Reading an antibody interface on a hexapeptide-repeat transferase

Target, a bacterial transferase hexapeptide (six repeat-containing) protein: MKKSVLTGPDNYFSLYDHCYTDTDKPIIIQGAYKLNNNGHDEMIIGEGSWIGTHCAIIGDVHIGKHCVVAANSVVTKDIPDYCVVAGAPAKIIKKYDFETKEWIRNK

Starting antibody Fv: VH: QVQLVQSGAEVKKPGASVKVSCKASGYTSTNYLIHWVRQAPGQRLEWMGWILIKSGIARYSQKFQDRVTITRDTSTTTAYMELSSLRSEDTAVYYCALPPASSSITAFAIWGQGTMVTVSS VL: DIVMTQSPDSLAVSLGERATINCKSSQSLDYGGIFDDFLAWYQQKPGQPPNLLIYWASTRASGVPDRFSGSGSGTDFTLTISSLQAEDVAVYYCHQNGGWPLTFGGGTKVEIK

The site combines strands bearing V84, I93 and the basic K91, K94 and R105 with loops bearing N37, I58, N72, V74, T76, K77 and K107. Target residues have no prefix, while H: and L: mark the antibody's heavy and light chains, each numbered sequentially. Every structure and binding verdict here is computed, not measured. Each candidate is made from the template, the best design so far.

1. Q: If H:L52S is made, would you expect a stronger or weaker binder? A: Weaker, the prediction says. This CDR-H2 leucine rests against I58 and T76, while serine keeps no stable contact, probably because it is too short. Nearby H:K54 also loses its hydrogen bond to N37.

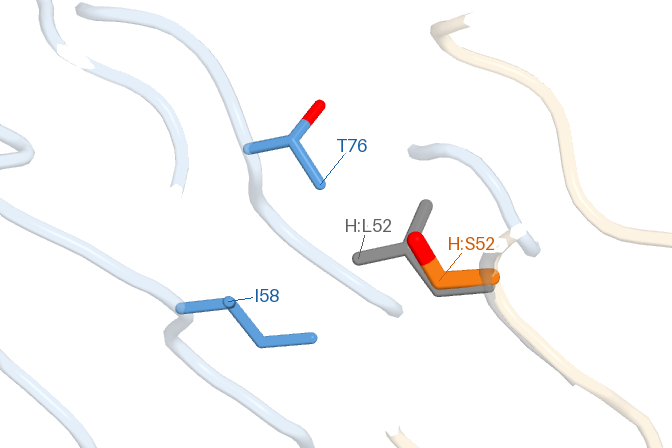
H:L52S beside I58 and T76, with the old side chain gray, the new one orange and target residues blue. Only one of the repeated predictions is pictured each time, with dashes for its possible hydrogen bonds; the text goes by what most predictions agree on, which may be fewer bonds.

2. Q: Is the binder predicted to be worse after H:L52Y? A: No, it is predicted to bind better. Tyrosine keeps the contacts with I58 and T76 and adds a hydrogen bond to N37. A broad ring with a polar tip plausibly suits this partly greasy, partly polar patch. This becomes the template.

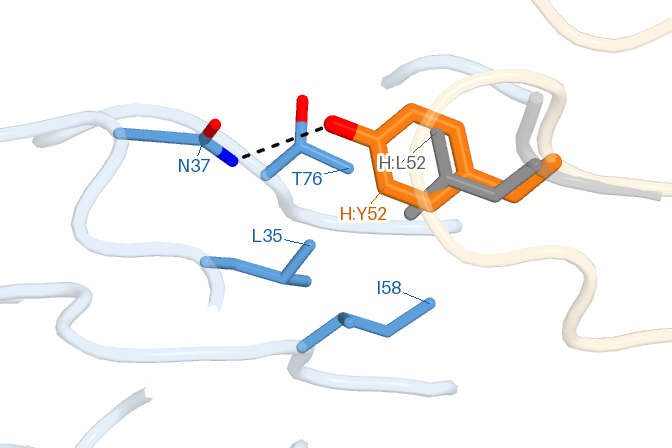
H:L52Y with L35, N37, I58 and T76.

3. Q: Is the L:F35L variant a stronger or weaker binder than the template? A: Neither; it is computed to be about on par. The CDR-L1 phenylalanine covers target W50, V68, A70 and V84, and leucine keeps only A70 and V84. Partial hydrophobic cover seems sufficient, but the template stays.

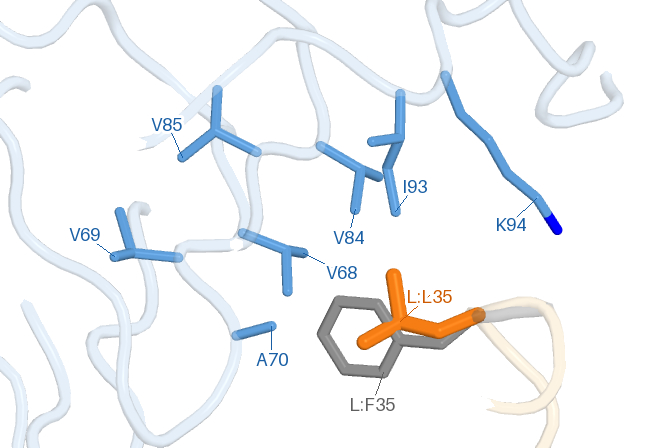
L:F35L with V68, A70 and V84.

4. Q: Is L:Y31R+L:D36E+L:T59I+L:N97L predicted to be the better binder? A: No, predicted comparable, so it is not kept. In CDR-L1, glutamate preserves aspartate's salt bridges to K94 and R105. In CDR-L2, isoleucine cannot make threonine's hydrogen bond to R105. L:Y31 and L:N97 only graze the target, so their replacement gives up little contact.

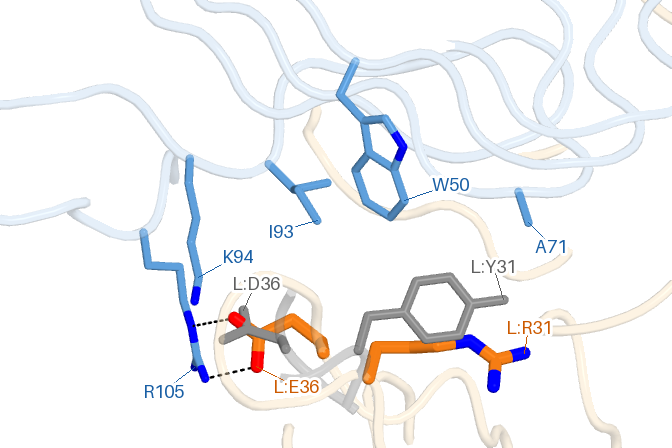
L:D36E and L:Y31R with target W50, A71, K94 and R105.

5. Q: Can H:S55Y+H:P100V+L:Y31F+L:G98A out-bind the template? A: No, it is predicted to fall short. The CDR-H2 tyrosine reaches beyond L35 to N37 and I58, but H:K54 loses its packing. In CDR-H3, H:V100 and H:I105 lack the template's backbone hydrogen bonds to K91, perhaps because proline helps shape that loop. Both light-chain positions remain marginal.

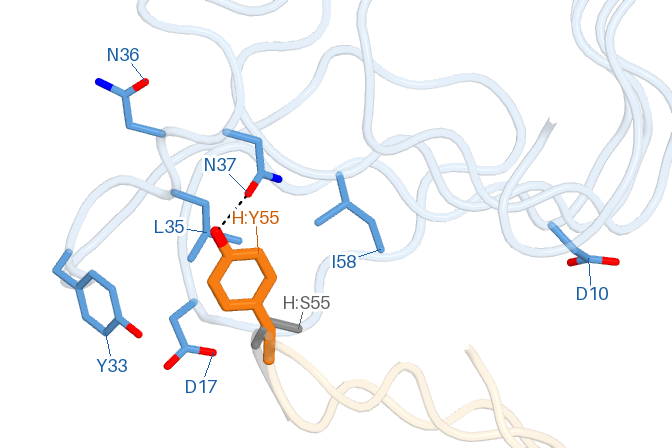
H:S55Y with L35, N37 and I58.

6. Q: If H:Y52S+H:S55L+L:T59W+L:G99Q is made, would you expect stronger or weaker binding? A: Weaker, as modelled. Serine gives up N37, I58 and T76, although H:L55 picks up the latter pair. L:W59 lies against R105 and K107, and L:Q99 in CDR-L3 touches N72 without glycine's backbone hydrogen bond. Since serine at H:52 also fares poorly alone, it is a likely contributor.

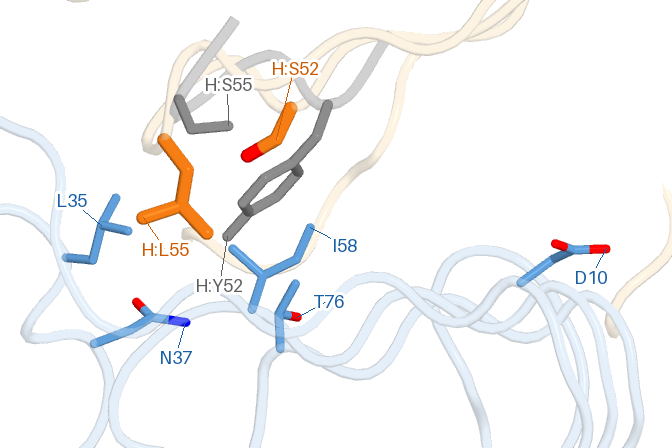
H:S55L and H:Y52S with L35, N37, I58 and T76.

7. Q: Is the binder predicted to be worse after H:W50M? A: Yes, far worse. This CDR-H2 tryptophan covers A56 and V74, whereas methionine only brushes V74. Across the interface, L:G99 loses its bond to N72 and L:W100 leaves H54. The large, rigid ring probably both covers the target and braces the neighboring light-chain loop.

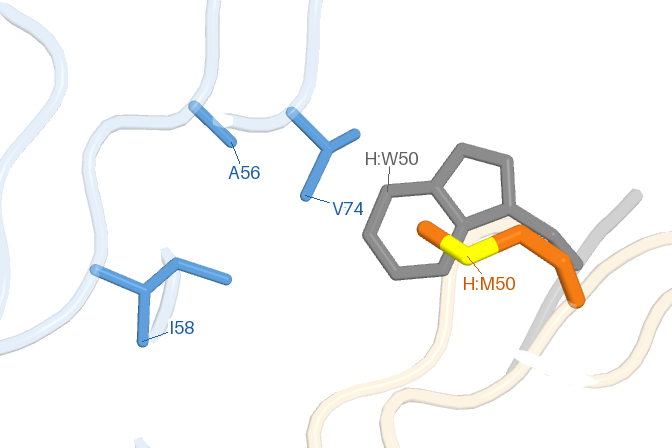
H:W50M with A56, I58 and V74.

8. Q: Is H:I34M+H:Y52L+H:A58T+L:L29F a stronger or weaker binder than the template? A: Much weaker, by prediction. Returning to leucine keeps I58 and T76 but drops the N37 hydrogen bond, and H:K54 loses its packing on L35 and N37. The other mutated positions make no lasting target contact before or after, so contacts may not explain the full size of the drop.

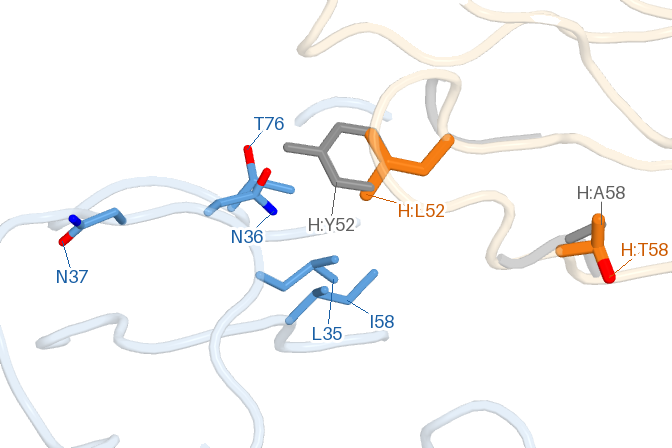
H:Y52L and H:A58T with L35, N37, I58 and T76.

9. Q: Is H:N31D+H:S104D+L:N97E predicted to be the better binder? A: Yes, predicted better. In CDR-H1, aspartate keeps the hydrogen bond to T76 and turns simple contact with K77 into a salt bridge. H:D104 in CDR-H3 loses serine's bond to the K107 backbone, while the L:E97 backbone in CDR-L3 gains one to N72. Added negative charge plausibly suits this lysine-rich site, though no mutation is isolated. All three enter the template.

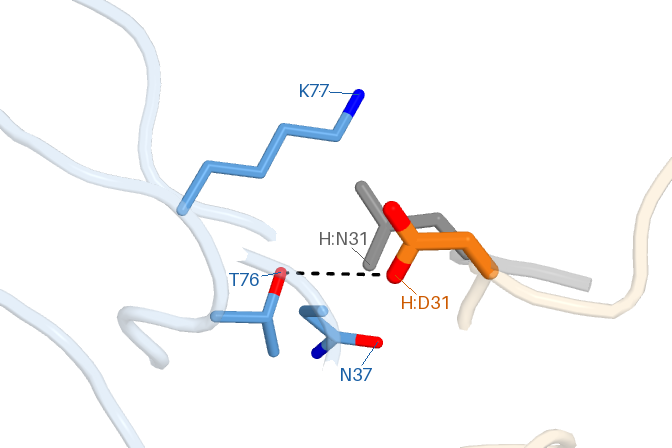
H:N31D with N37, T76 and K77.

10. Q: Can H:Y52H+L:D37M+L:F38I+L:T59D out-bind the template? A: Yes, it is predicted to. L:D59 forms salt bridges with R105 and K107, where threonine only skims R105. Histidine still covers I58 and T76, and the N37 hydrogen bond passes to H:D31. L:I38 gives up most of phenylalanine's contact with A70, A86 and I93, and L:37 stays off the target. Charge pairing may drive the gain, but the credit belongs to the set, which becomes the template.

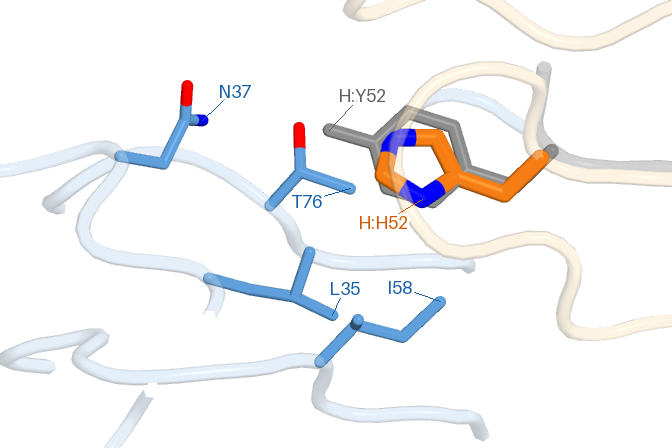
H:Y52H with L35, N37, I58 and T76.

11. Q: If H:D31I+L:Y31M+L:W100I is made, would you expect a stronger or weaker binder? A: The prediction is weaker. Isoleucine cannot reproduce aspartate's polar links to N37, T76 and K77. L:M31 trades A70 and the A71 backbone bond for target W50, and L:I100 in CDR-L3 loses H54. Backbone bonds to N72 also vanish, so several losses could contribute.

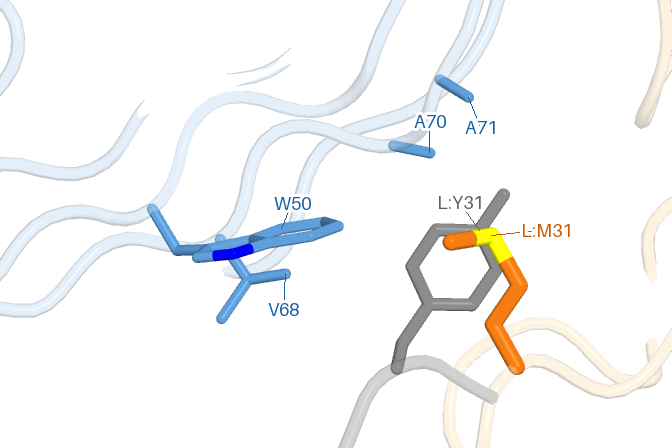
L:Y31M with target W50, V68, A70 and A71.

12. Q: Is the binder predicted to be worse after H:L33P+H:K54L+L:W100L? A: Yes, it is expected to bind worse. The CDR-H1 proline retains V74, A88 and P89, and L:L100 retains H54 and N72. However, H:L54 swaps lysine's N37 hydrogen bond for contact with L35, and L:Y31 lets go of A70 and A71. The new hydrophobic contact apparently does not compensate.

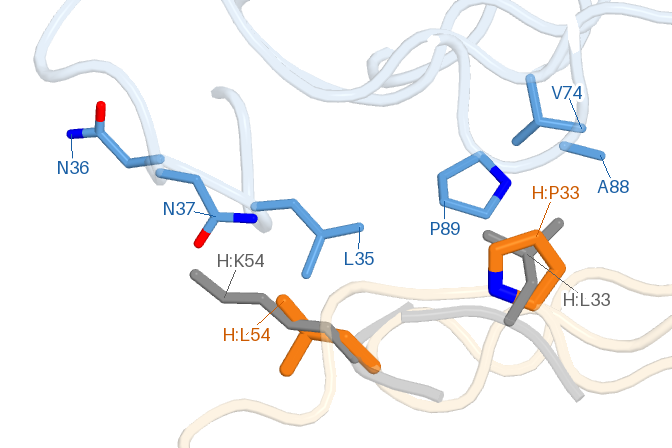
H:L33P and H:K54L with L35, N37, V74, A88 and P89.

13. Q: Is H:A101M a stronger or weaker binder than the template? A: Neither; the two are modelled as about level. This CDR-H3 alanine just grazes K91, and methionine finds no stable partner, so the extra bulk seems to go unused. L:Y31 loses its A71 bond without evident cost. The template stays.

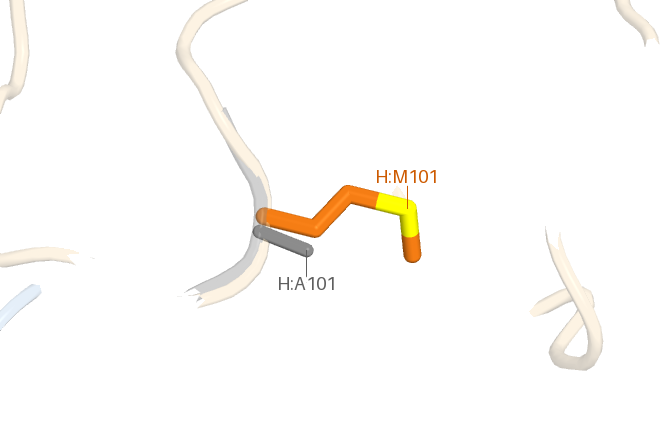
H:A101M, with no target residue close enough to be drawn.

14. Q: Is H:S55G+H:D104G+L:E97Q predicted to be the better binder? A: No, predicted worse. H:G55 largely releases L35, H:G104 removes an acid near K91, R105 and K107, and L:Q97 keeps the backbone bond to N72. The antibody shifts on the target, and H:S103 loses its bond to K91. Greater loop flexibility and reduced negative charge are both plausible causes.

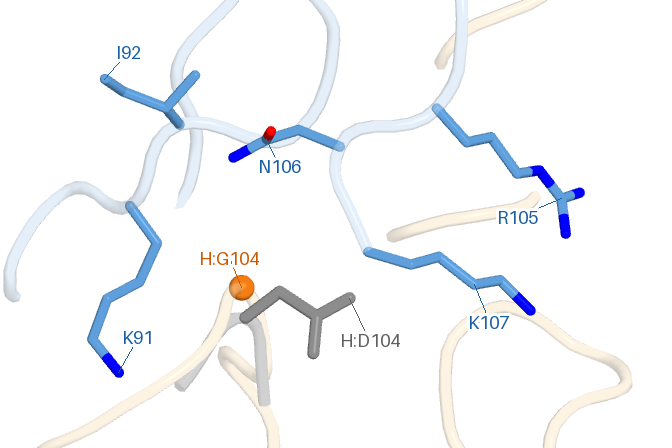
H:D104G with K91, R105 and K107.

15. Q: Can H:H35T+H:D104Q+L:W56Y out-bind the template? A: No, it falls short in the prediction. Threonine in CDR-H1 loses histidine's hydrogen bond to the A88 backbone. Tyrosine in CDR-L2 keeps I93 but not tryptophan's contacts with A86 and R105. Both replacements may lack the reach, while H:Q104 stays peripheral and removes a negative charge.

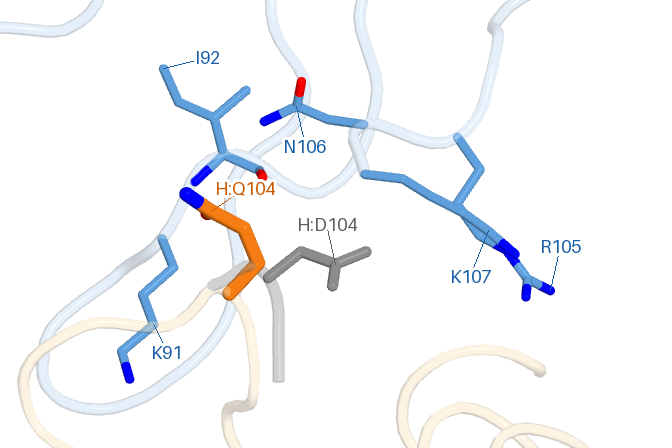
H:D104Q with K91, I92 and N106.

16. Q: If L:F35L is made on the current template, would you expect stronger or weaker binding? A: Neither; it is predicted comparable. Phenylalanine now touches A70, V84 and I93, and leucine keeps only I93. As in candidate 3, the ring seems dispensable, but the mutation is not carried forward.

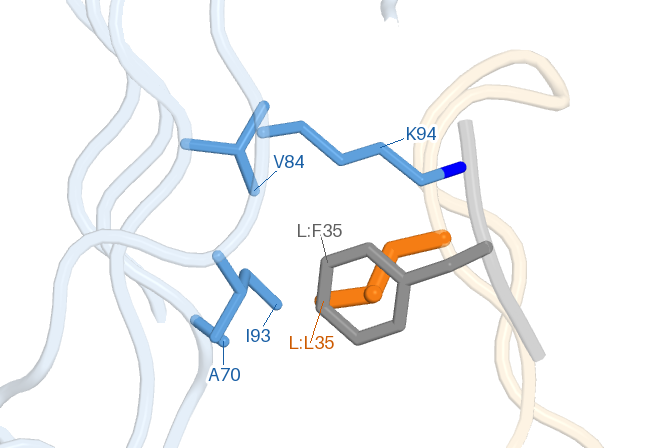
L:F35L with A70, V84 and I93.

17. Q: Is the binder predicted to be worse after H:S55T+L:E97D+L:G99W? A: Yes, worse. Threonine keeps L35, but both CDR-L3 replacements lose their backbone hydrogen bonds to N72, with tryptophan settling against A71 instead. Bonds to N37 and K91 weaken the same way, dropping out at H:D31 and H:S103. Glycine may let this loop approach N72 in a way bulkier residues cannot.

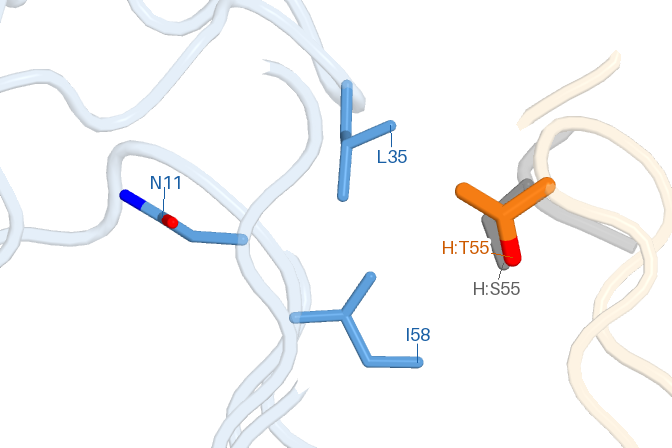
H:S55T with N11, L35 and I58.

The best design is candidate 10, predicted to bind far better than the start. It carries H:N31D+H:L52H+H:S104D+L:D37M+L:F38I+L:T59D+L:N97E.

Final sequence: VH: QVQLVQSGAEVKKPGASVKVSCKASGYTSTDYLIHWVRQAPGQRLEWMGWIHIKSGIARYSQKFQDRVTITRDTSTTTAYMELSSLRSEDTAVYYCALPPASSDITAFAIWGQGTMVTVSS VL: DIVMTQSPDSLAVSLGERATINCKSSQSLDYGGIFDMILAWYQQKPGQPPNLLIYWASDRASGVPDRFSGSGSGTDFTLTISSLQAEDVAVYYCHQEGGWPLTFGGGTKVEIK

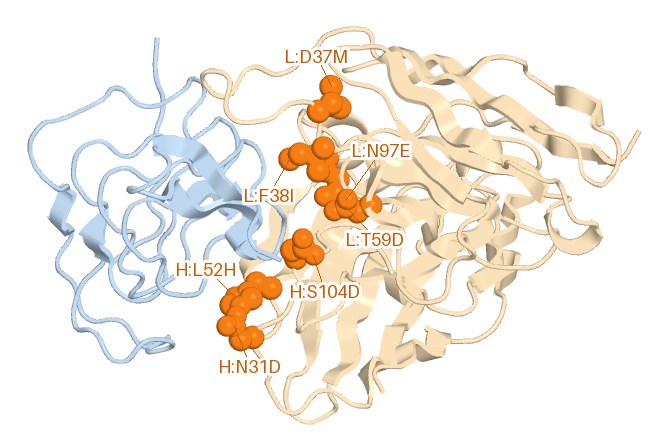
The final complex, with the target pale blue, the binder pale orange and side chains that differ from the start as orange spheres.

The predictions favor tryptophan at H:50 over A56 and V74, and a ring, tyrosine or histidine, at H:52 against I58 and T76. These have the clearest support, since single mutations test both positions. Evidence from combined mutations favors acids facing the basic residues, H:D31 at K77 and L:D59 at R105 and K107, with H:D104 nearby.

The favored designs also keep backbone hydrogen bonds from CDR-H3 to K91 and from L:E97 and L:G99 to N72, along with H:H35 at A88, H:K54 at N37 and tryptophans at L:56 and L:100. L:35 tolerates leucine, and methionine at H:101 adds nothing. The predictions argue against shrinking H:50, putting serine at H:52 and, less certainly, removing the added acids or replacing H:P100 or L:G99.